# Designing a nanobody against a lipocalin-like domain

Our target was a lipocalin-like domain-containing protein from Hymenobacter. The site spanned several strands and adjoining loops, mixing aromatic and aliphatic side chains with charged ones.

The target sequence: MPRFLSLLLLSLTLLTAACKKEESKPKPSIEGRWTLKELVDYEYDAEGKLLTQKSDSSPAALYFYTVISKDSILFYDVKDNSPLGGDKLTYLSSDTFTYSSVTVVVKELTDHKLVLRYPSRNRTAGRPYHEFEDVYSR

The starting nanobody: EVQLVESGGGLVQAGESLRLSCAASGSISRNSPWGWYRQPPGKQREGVAAILRGGVTIYAESVKGRFAISKANAKNTVYLQMNSLRPEDTAVYYCKVLKYKTEYWGQGTQVTVSS

Here is the predicted structure of the unmutated complex.
Amino acid sequence: MPRFLSLLLLSLTLLTAACKKEESKPKPSIEGRWTLKELVDYEYDAEGKLLTQKSDSSPAALYFYTVISKDSILFYDVKDNSPLGGDKLTYLSSDTFTYSSVTVVVKELTDHKLVLRYPSRNRTAGRPYHEFEDVYSR
Amino acid sequence: EVQLVESGGGLVQAGESLRLSCAASGSISRNSPWGWYRQPPGKQREGVAAILRGGVTIYAESVKGRFAISKANAKNTVYLQMNSLRPEDTAVYYCKVLKYKTEYWGQGTQVTVSS
Repeated sequence: MPRFLSLLLLSLTLLTAACKKEESKPKPSIEGRWTLKELVDYEYDAEGKLLTQKSDSSPAALYFYTVISKDSILFYDVKDNSPLGGDKLTYLSSDTFTYSSVTVVVKELTDHKLVLRYPSRNRTAGRPYHEFEDVYSR
Repeated sequence: EVQLVESGGGLVQAGESLRLSCAASGSISRNSPWGWYRQPPGKQREGVAAILRGGVTIYAESVKGRFAISKANAKNTVYLQMNSLRPEDTAVYYCKVLKYKTEYWGQGTQVTVSS
């Protein structure tokens, strides 16, 4: 009797765990702490043709992490967690926001990955230009 | 090899302004990030302002609206315009630049703000 009851309780526990796994996932939130993993630099000619794509994941390039809240983005030095600064976030749409006078597109957002795309602030008509992606994980 | 030289520090009264300069000796990419840091007396060094790649500027909350970072690529120099100075802005100010995998730091310039 006690062994059969124990097996019934175990199978019920497994059933509830499986049901929890099958619940619909909440939409990933951009809010939280994000660790910088890769910086990507896209260079285009004046007509918008890709010339080069270079990435950097070296420790020296990955010197900050970011904390995103409802209305702010803050940057911290990874070496000592000291604040580097930040700005107010203003959303233009569900996947586009501004900070520091730059328009940023959320190219990818999952529970564990965030890719932010933004142009270089300096672009001269008729000249090559750059766009960047900052690749984060958590 | 890159050397950074800060200048423009000094003694000023509260409410006055200073402009710090940091000139690099050697080649620095226009996409290299630059930063200003400060170390107040008896405290740890803290970030003040940065120019991230692409010209994005960020500031510590305590200096936002009073300080402005800028860069002159043709002069290989970054600046920190410090307005409405307060006694709590007293510190040694350092500039930093990242080139490739290496951080380069200046030796610092003293800023002293008397009440």

Residues are numbered sequentially along each chain, not by an antibody scheme. All structures and binding changes here came from computation, not from the lab. Each design was made from the current lead and compared with it.

## The CDR2 turn and CDR3

The binder bearing G55D and K101D was predicted to engage the target less tightly than the starting lead. Originally, G55's backbone hydrogen-bonded to target R121, and K101 rested against target A60. The variant had no reliable pose, leaving the cause open.

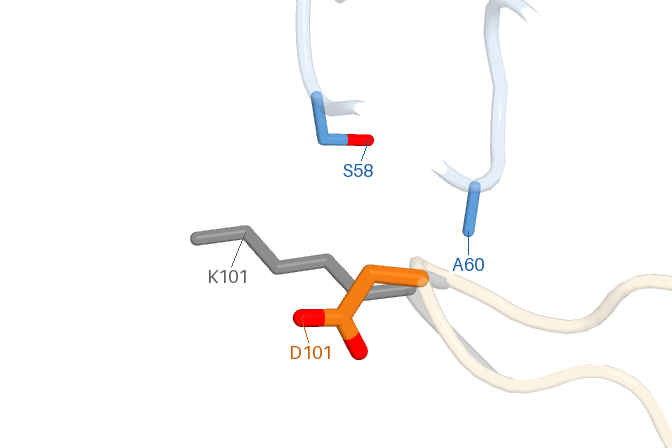
K101D near target S58 and A60, with the variant laid onto the earlier pose (old side chain gray, new orange, target residues blue). Here and below, any dashes link polar atoms that lie close in one sampled model; the text counts only contacts that most of the models share.

The predicted affinity conferred by R30I, G55D and K101T trailed the lead's by a wide margin. Besides those same contacts, it put at stake only R30's brush with target H130. Again, no dependable pose emerged to separate the mutations.

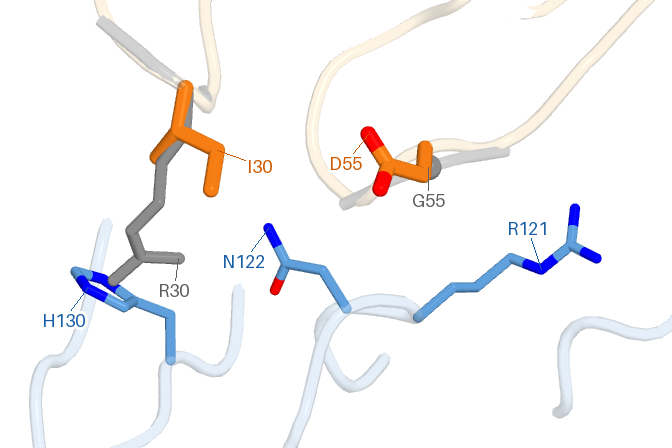
G55D and R30I with target R121, N122 and H130.

With G54Y and E103P, affinity was expected to fall sharply. G54 had shared a backbone hydrogen bond with target R121, and E103 a salt bridge with target K79. The new pose was uncertain, but tyrosine may have crowded the turn, and proline could not supply the charge.

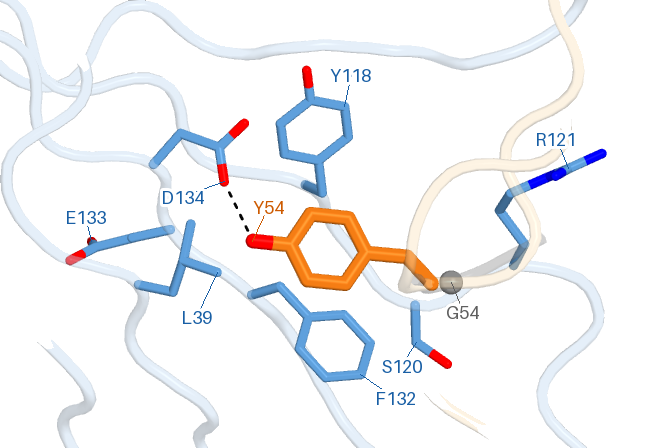
G54Y among target Y118, S120, R121 and F132.

L98I with K99T improved predicted binding, and this design became the lead. Isoleucine kept leucine's packing against target Y63, while threonine grazed target A60, where lysine had lacked a steady partner. These small differences did not clearly explain the gain.

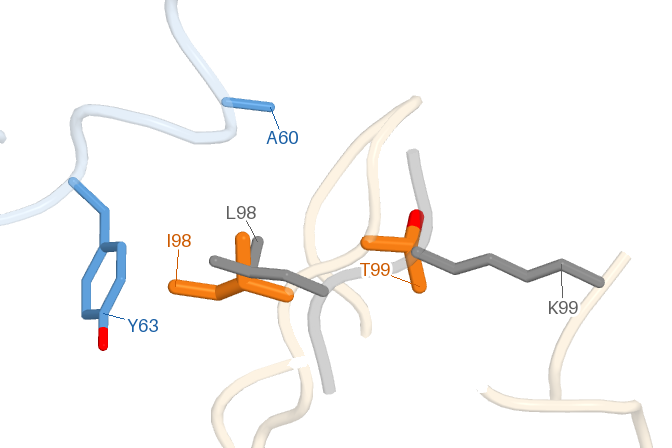
L98I and K99T beside target A60 and Y63.

## The CDR2 anchor and strand

The binder bearing P33L, R53K and Y100F was modelled as holding the target less tightly than the lead. Lysine kept R53's packing on target L39 and F132, but lost its salt bridge to D134 and its hydrogen bonds to Y118 and the V40 and E133 backbones. An amine probably could not replace arginine's broad, branching donor group. However, L33 also lost proline's contact with target Y63, while F100 settled against target D56, so the cause was not isolated.

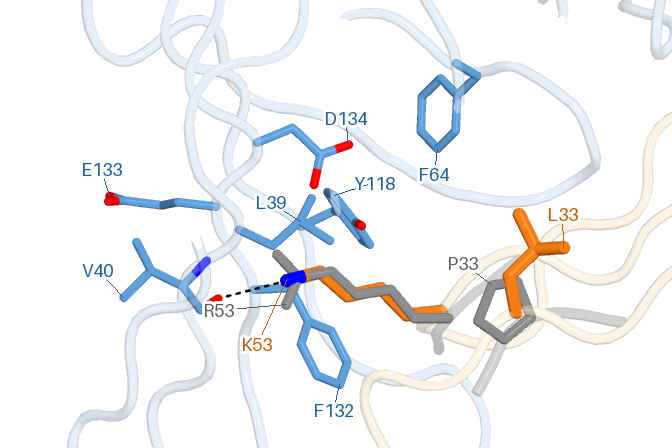
R53K and P33L with target L39, V40, F64, Y118, F132, E133 and D134.

The computed affinity conferred by V56I and T57P far exceeded the lead's, and both were carried forward. Isoleucine retained valine's packing on target Y99 and V102 and also reached Y118 and R121. Proline preserved the backbone hydrogen bond to target S100, perhaps while stiffening the strand. Binder N31 traded its hydrogen bond to target D41 for bonds to S120 and N122, and binder R30's backbone also bonded to N122.

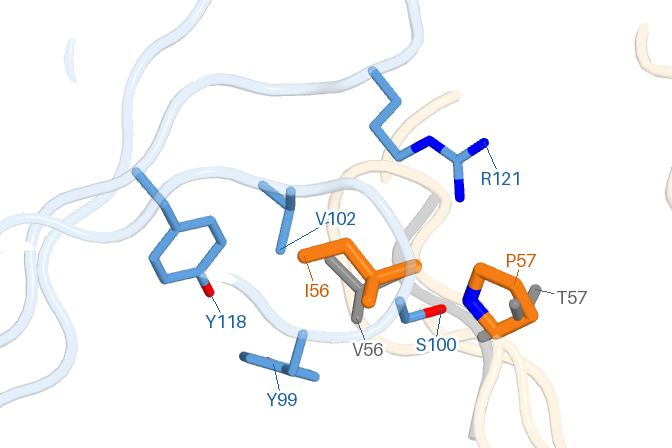
V56I and T57P against target Y99, S100, V102, Y118 and R121.

With G55D and K101L, affinity was expected to decrease. D55 hydrogen-bonded to target R121 and N122, which glycine had by now only skimmed, but the new bonds from binder R30 and N31 disappeared. L101 gave up lysine's packing on target S58 and only grazed A60. Gains at one position could evidently accompany losses elsewhere.

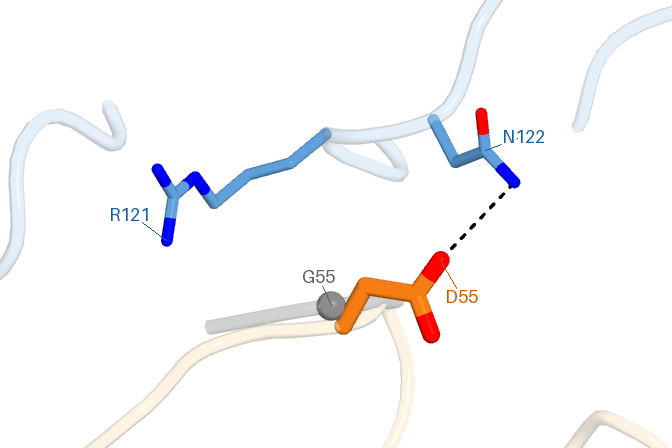
G55D beside target R121 and N122.

## The aromatic patch and its rim

L52F, G55D and E103D together strengthened predicted binding, giving a new lead with a shifted pose. Leucine had contacted target F75 alone, whereas phenylalanine also covered F64 and L84, a plausible fit for this hydrophobic patch. D55 hydrogen-bonded to target N122, and D103 kept the salt bridge to target K79 despite the like charges of nearby D77 and D80. The CDR1 bonds to target S120 and N122 were lost, and binder N31 moved to target L39, D56 and Y63.

So G55D could be accommodated. Its earlier appearances had all included a replacement of K101, which may have contributed to those setbacks.

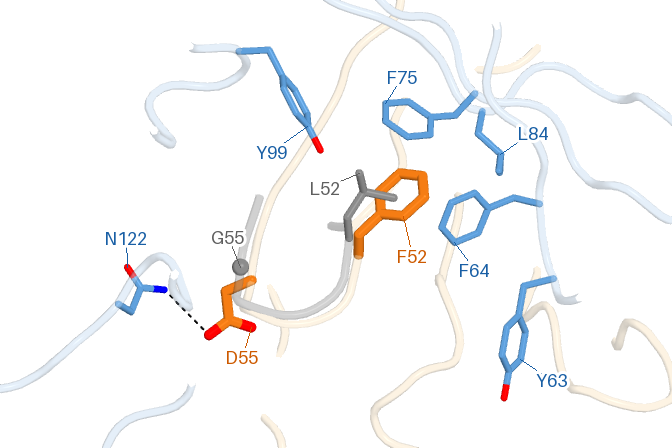
L52F and G55D with target F64, F75, L84 and N122.

The binder bearing Y100K was predicted to engage the target about as tightly as the lead, which stayed in place. Lysine kept tyrosine's packing on target L62 and Y63, and exchanged its contacts with S58, including a hydrogen bond, for a salt bridge to D56. This may have offset losses at binder Y37 and K64.

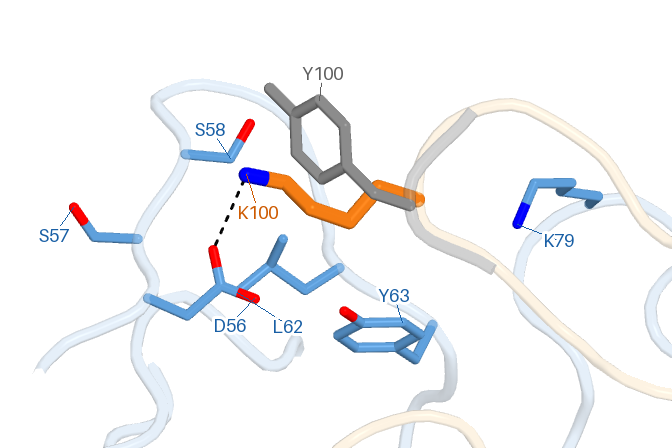
Y100K near target D56, S58, L62 and Y63.

The predicted affinity conferred by F52G, Y100L and T102E fell far below the lead's. Glycine abandoned the hydrophobic patch, and leucine lost Y100's packing and hydrogen bond. E102 found no steady partner, though threonine had only brushed target K79. Binder N31 lost its contacts too. Removing both aromatic rings probably left too little surface engaged.

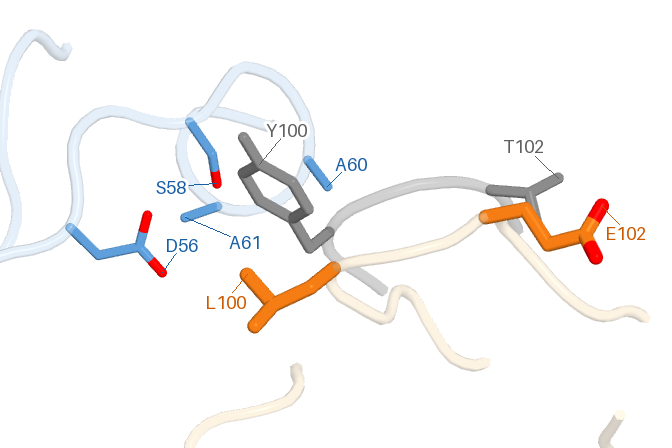
Y100L and T102E with target D56, S58, A60 and A61, the old binder laid onto the new pose.

With S32F and F52V, affinity was expected to drop steeply. F32 packed against target Y63, which serine had hardly reached, but V52 made no lasting contact, and binder P33 lost target F64. Valine, like glycine, seemed too short for the patch, although neither was tested alone.

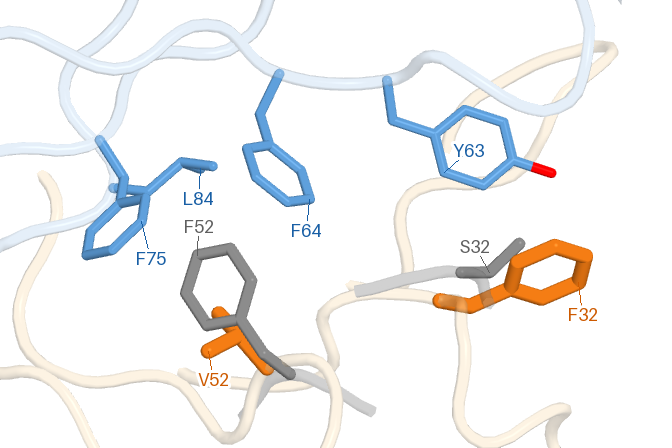
F52V and S32F with target Y63, F64, F75 and L84.

I58V on its own improved predicted binding and joined the lead. Valine stayed against target F75, G85 and G86 but let go of L84. Binder R30 gained a salt bridge to target D41 and binder I56 packed on target Y99, while binder K64 lost its hydrogen bond to target G86. The smaller side chain may have let its neighbours settle better.

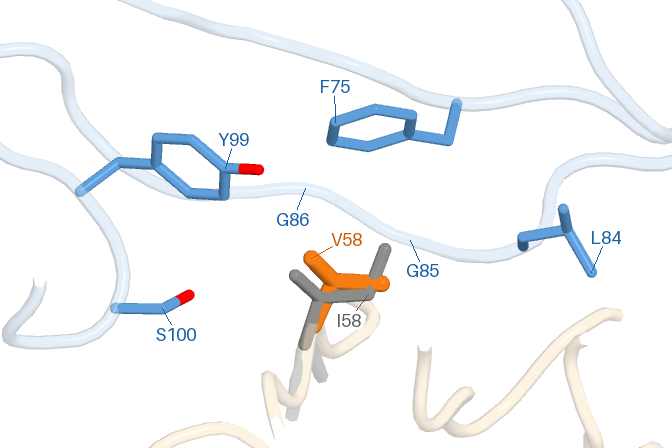
I58V beside target F75, L84, G85 and G86.

## The charged edges and the backbone pairing

The binder bearing D103K was predicted to engage the target far less tightly than the lead. Aspartate had formed a salt bridge with target K79, whereas lysine found no stable partner, even with acidic D77 and D80 nearby. Binder N31's contacts also vanished. This single mutation suggested that pairing with K79 mattered more than complementing those acids.

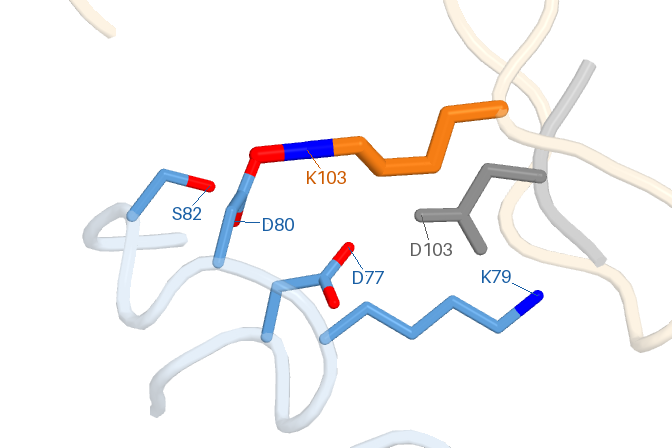
D103K near target D77, K79, D80 and S82.

The computed affinity conferred by A50T and Y59R trailed the lead's. Threonine kept alanine's packing on target L84 and added a hydrogen bond to its backbone, while arginine preserved Y59's backbone pairing with target G86. The local contacts thus did not explain the decline, though binder N31 lost target D56 and Y63, and binder P33 lost F64.

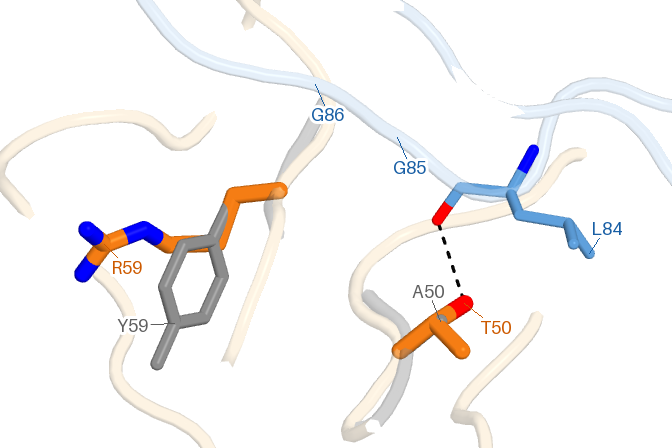
Y59R and A50T along target L84, G85 and G86.

With S32V, R53E and K96N, affinity was expected to fall greatly. S32 had only skimmed target Y63, but R53 had held its polar network, and K96 had formed salt bridges to target D77 and D80 and a hydrogen bond to S82. No trustworthy pose emerged. Glutamate plausibly repelled target D134, and neutral asparagine could not replace K96's charge.

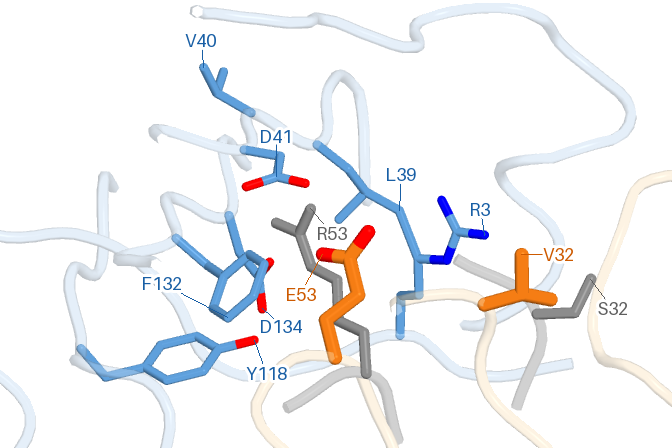
R53E and S32V with target L39, V40, D41, Y118, F132 and D134.

## The whole interface

The best design carried L52F, G55D, V56I, T57P, I58V, L98I, K99T and E103D. Its interface was modelled with confidence, and it was predicted to bind far better than the starting nanobody.

Its sequence: EVQLVESGGGLVQAGESLRLSCAASGSISRNSPWGWYRQPPGKQREGVAAIFRGDIPVYAESVKGRFAISKANAKNTVYLQMNSLRPEDTAVYYCKVITYKTDYWGQGTQVTVSS

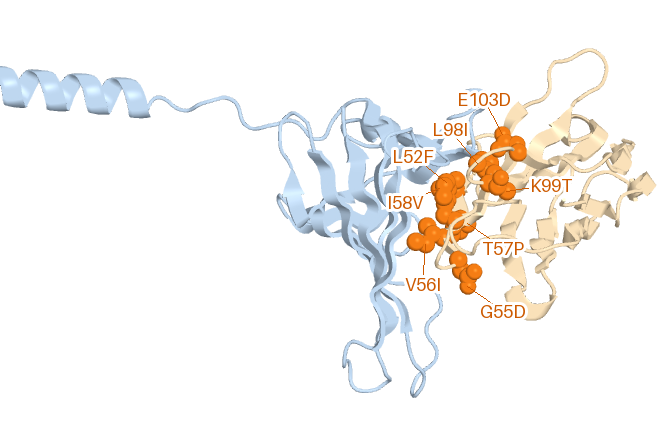
The final complex, with the target pale blue, the binder pale orange and side chains that differ from the start as orange spheres.

So what did this target want? The predictions favored a hydrophobic CDR2: phenylalanine at binder position 52 against target F64, F75 and L84, isoleucine at 56 against Y99, V102 and Y118, and proline at 57 followed by a compact valine at 58. Binder G54, P57 and Y59 supplied backbone hydrogen bonds, while P33 and I98 packed on target Y63.

Around that core, they favored well-placed charges: arginine at binder position 53 facing target D134, lysine at 96 facing D77 and D80, and an acid at 103 facing K79. Binder position 100 accepted tyrosine or lysine, both able to reach target L62 and Y63.

They argued most directly against lysine at binder position 103. On the weaker evidence of combined mutations, they also discouraged shrinking 52, replacing R53 or K101, adding bulk at 54 and neutralizing 96.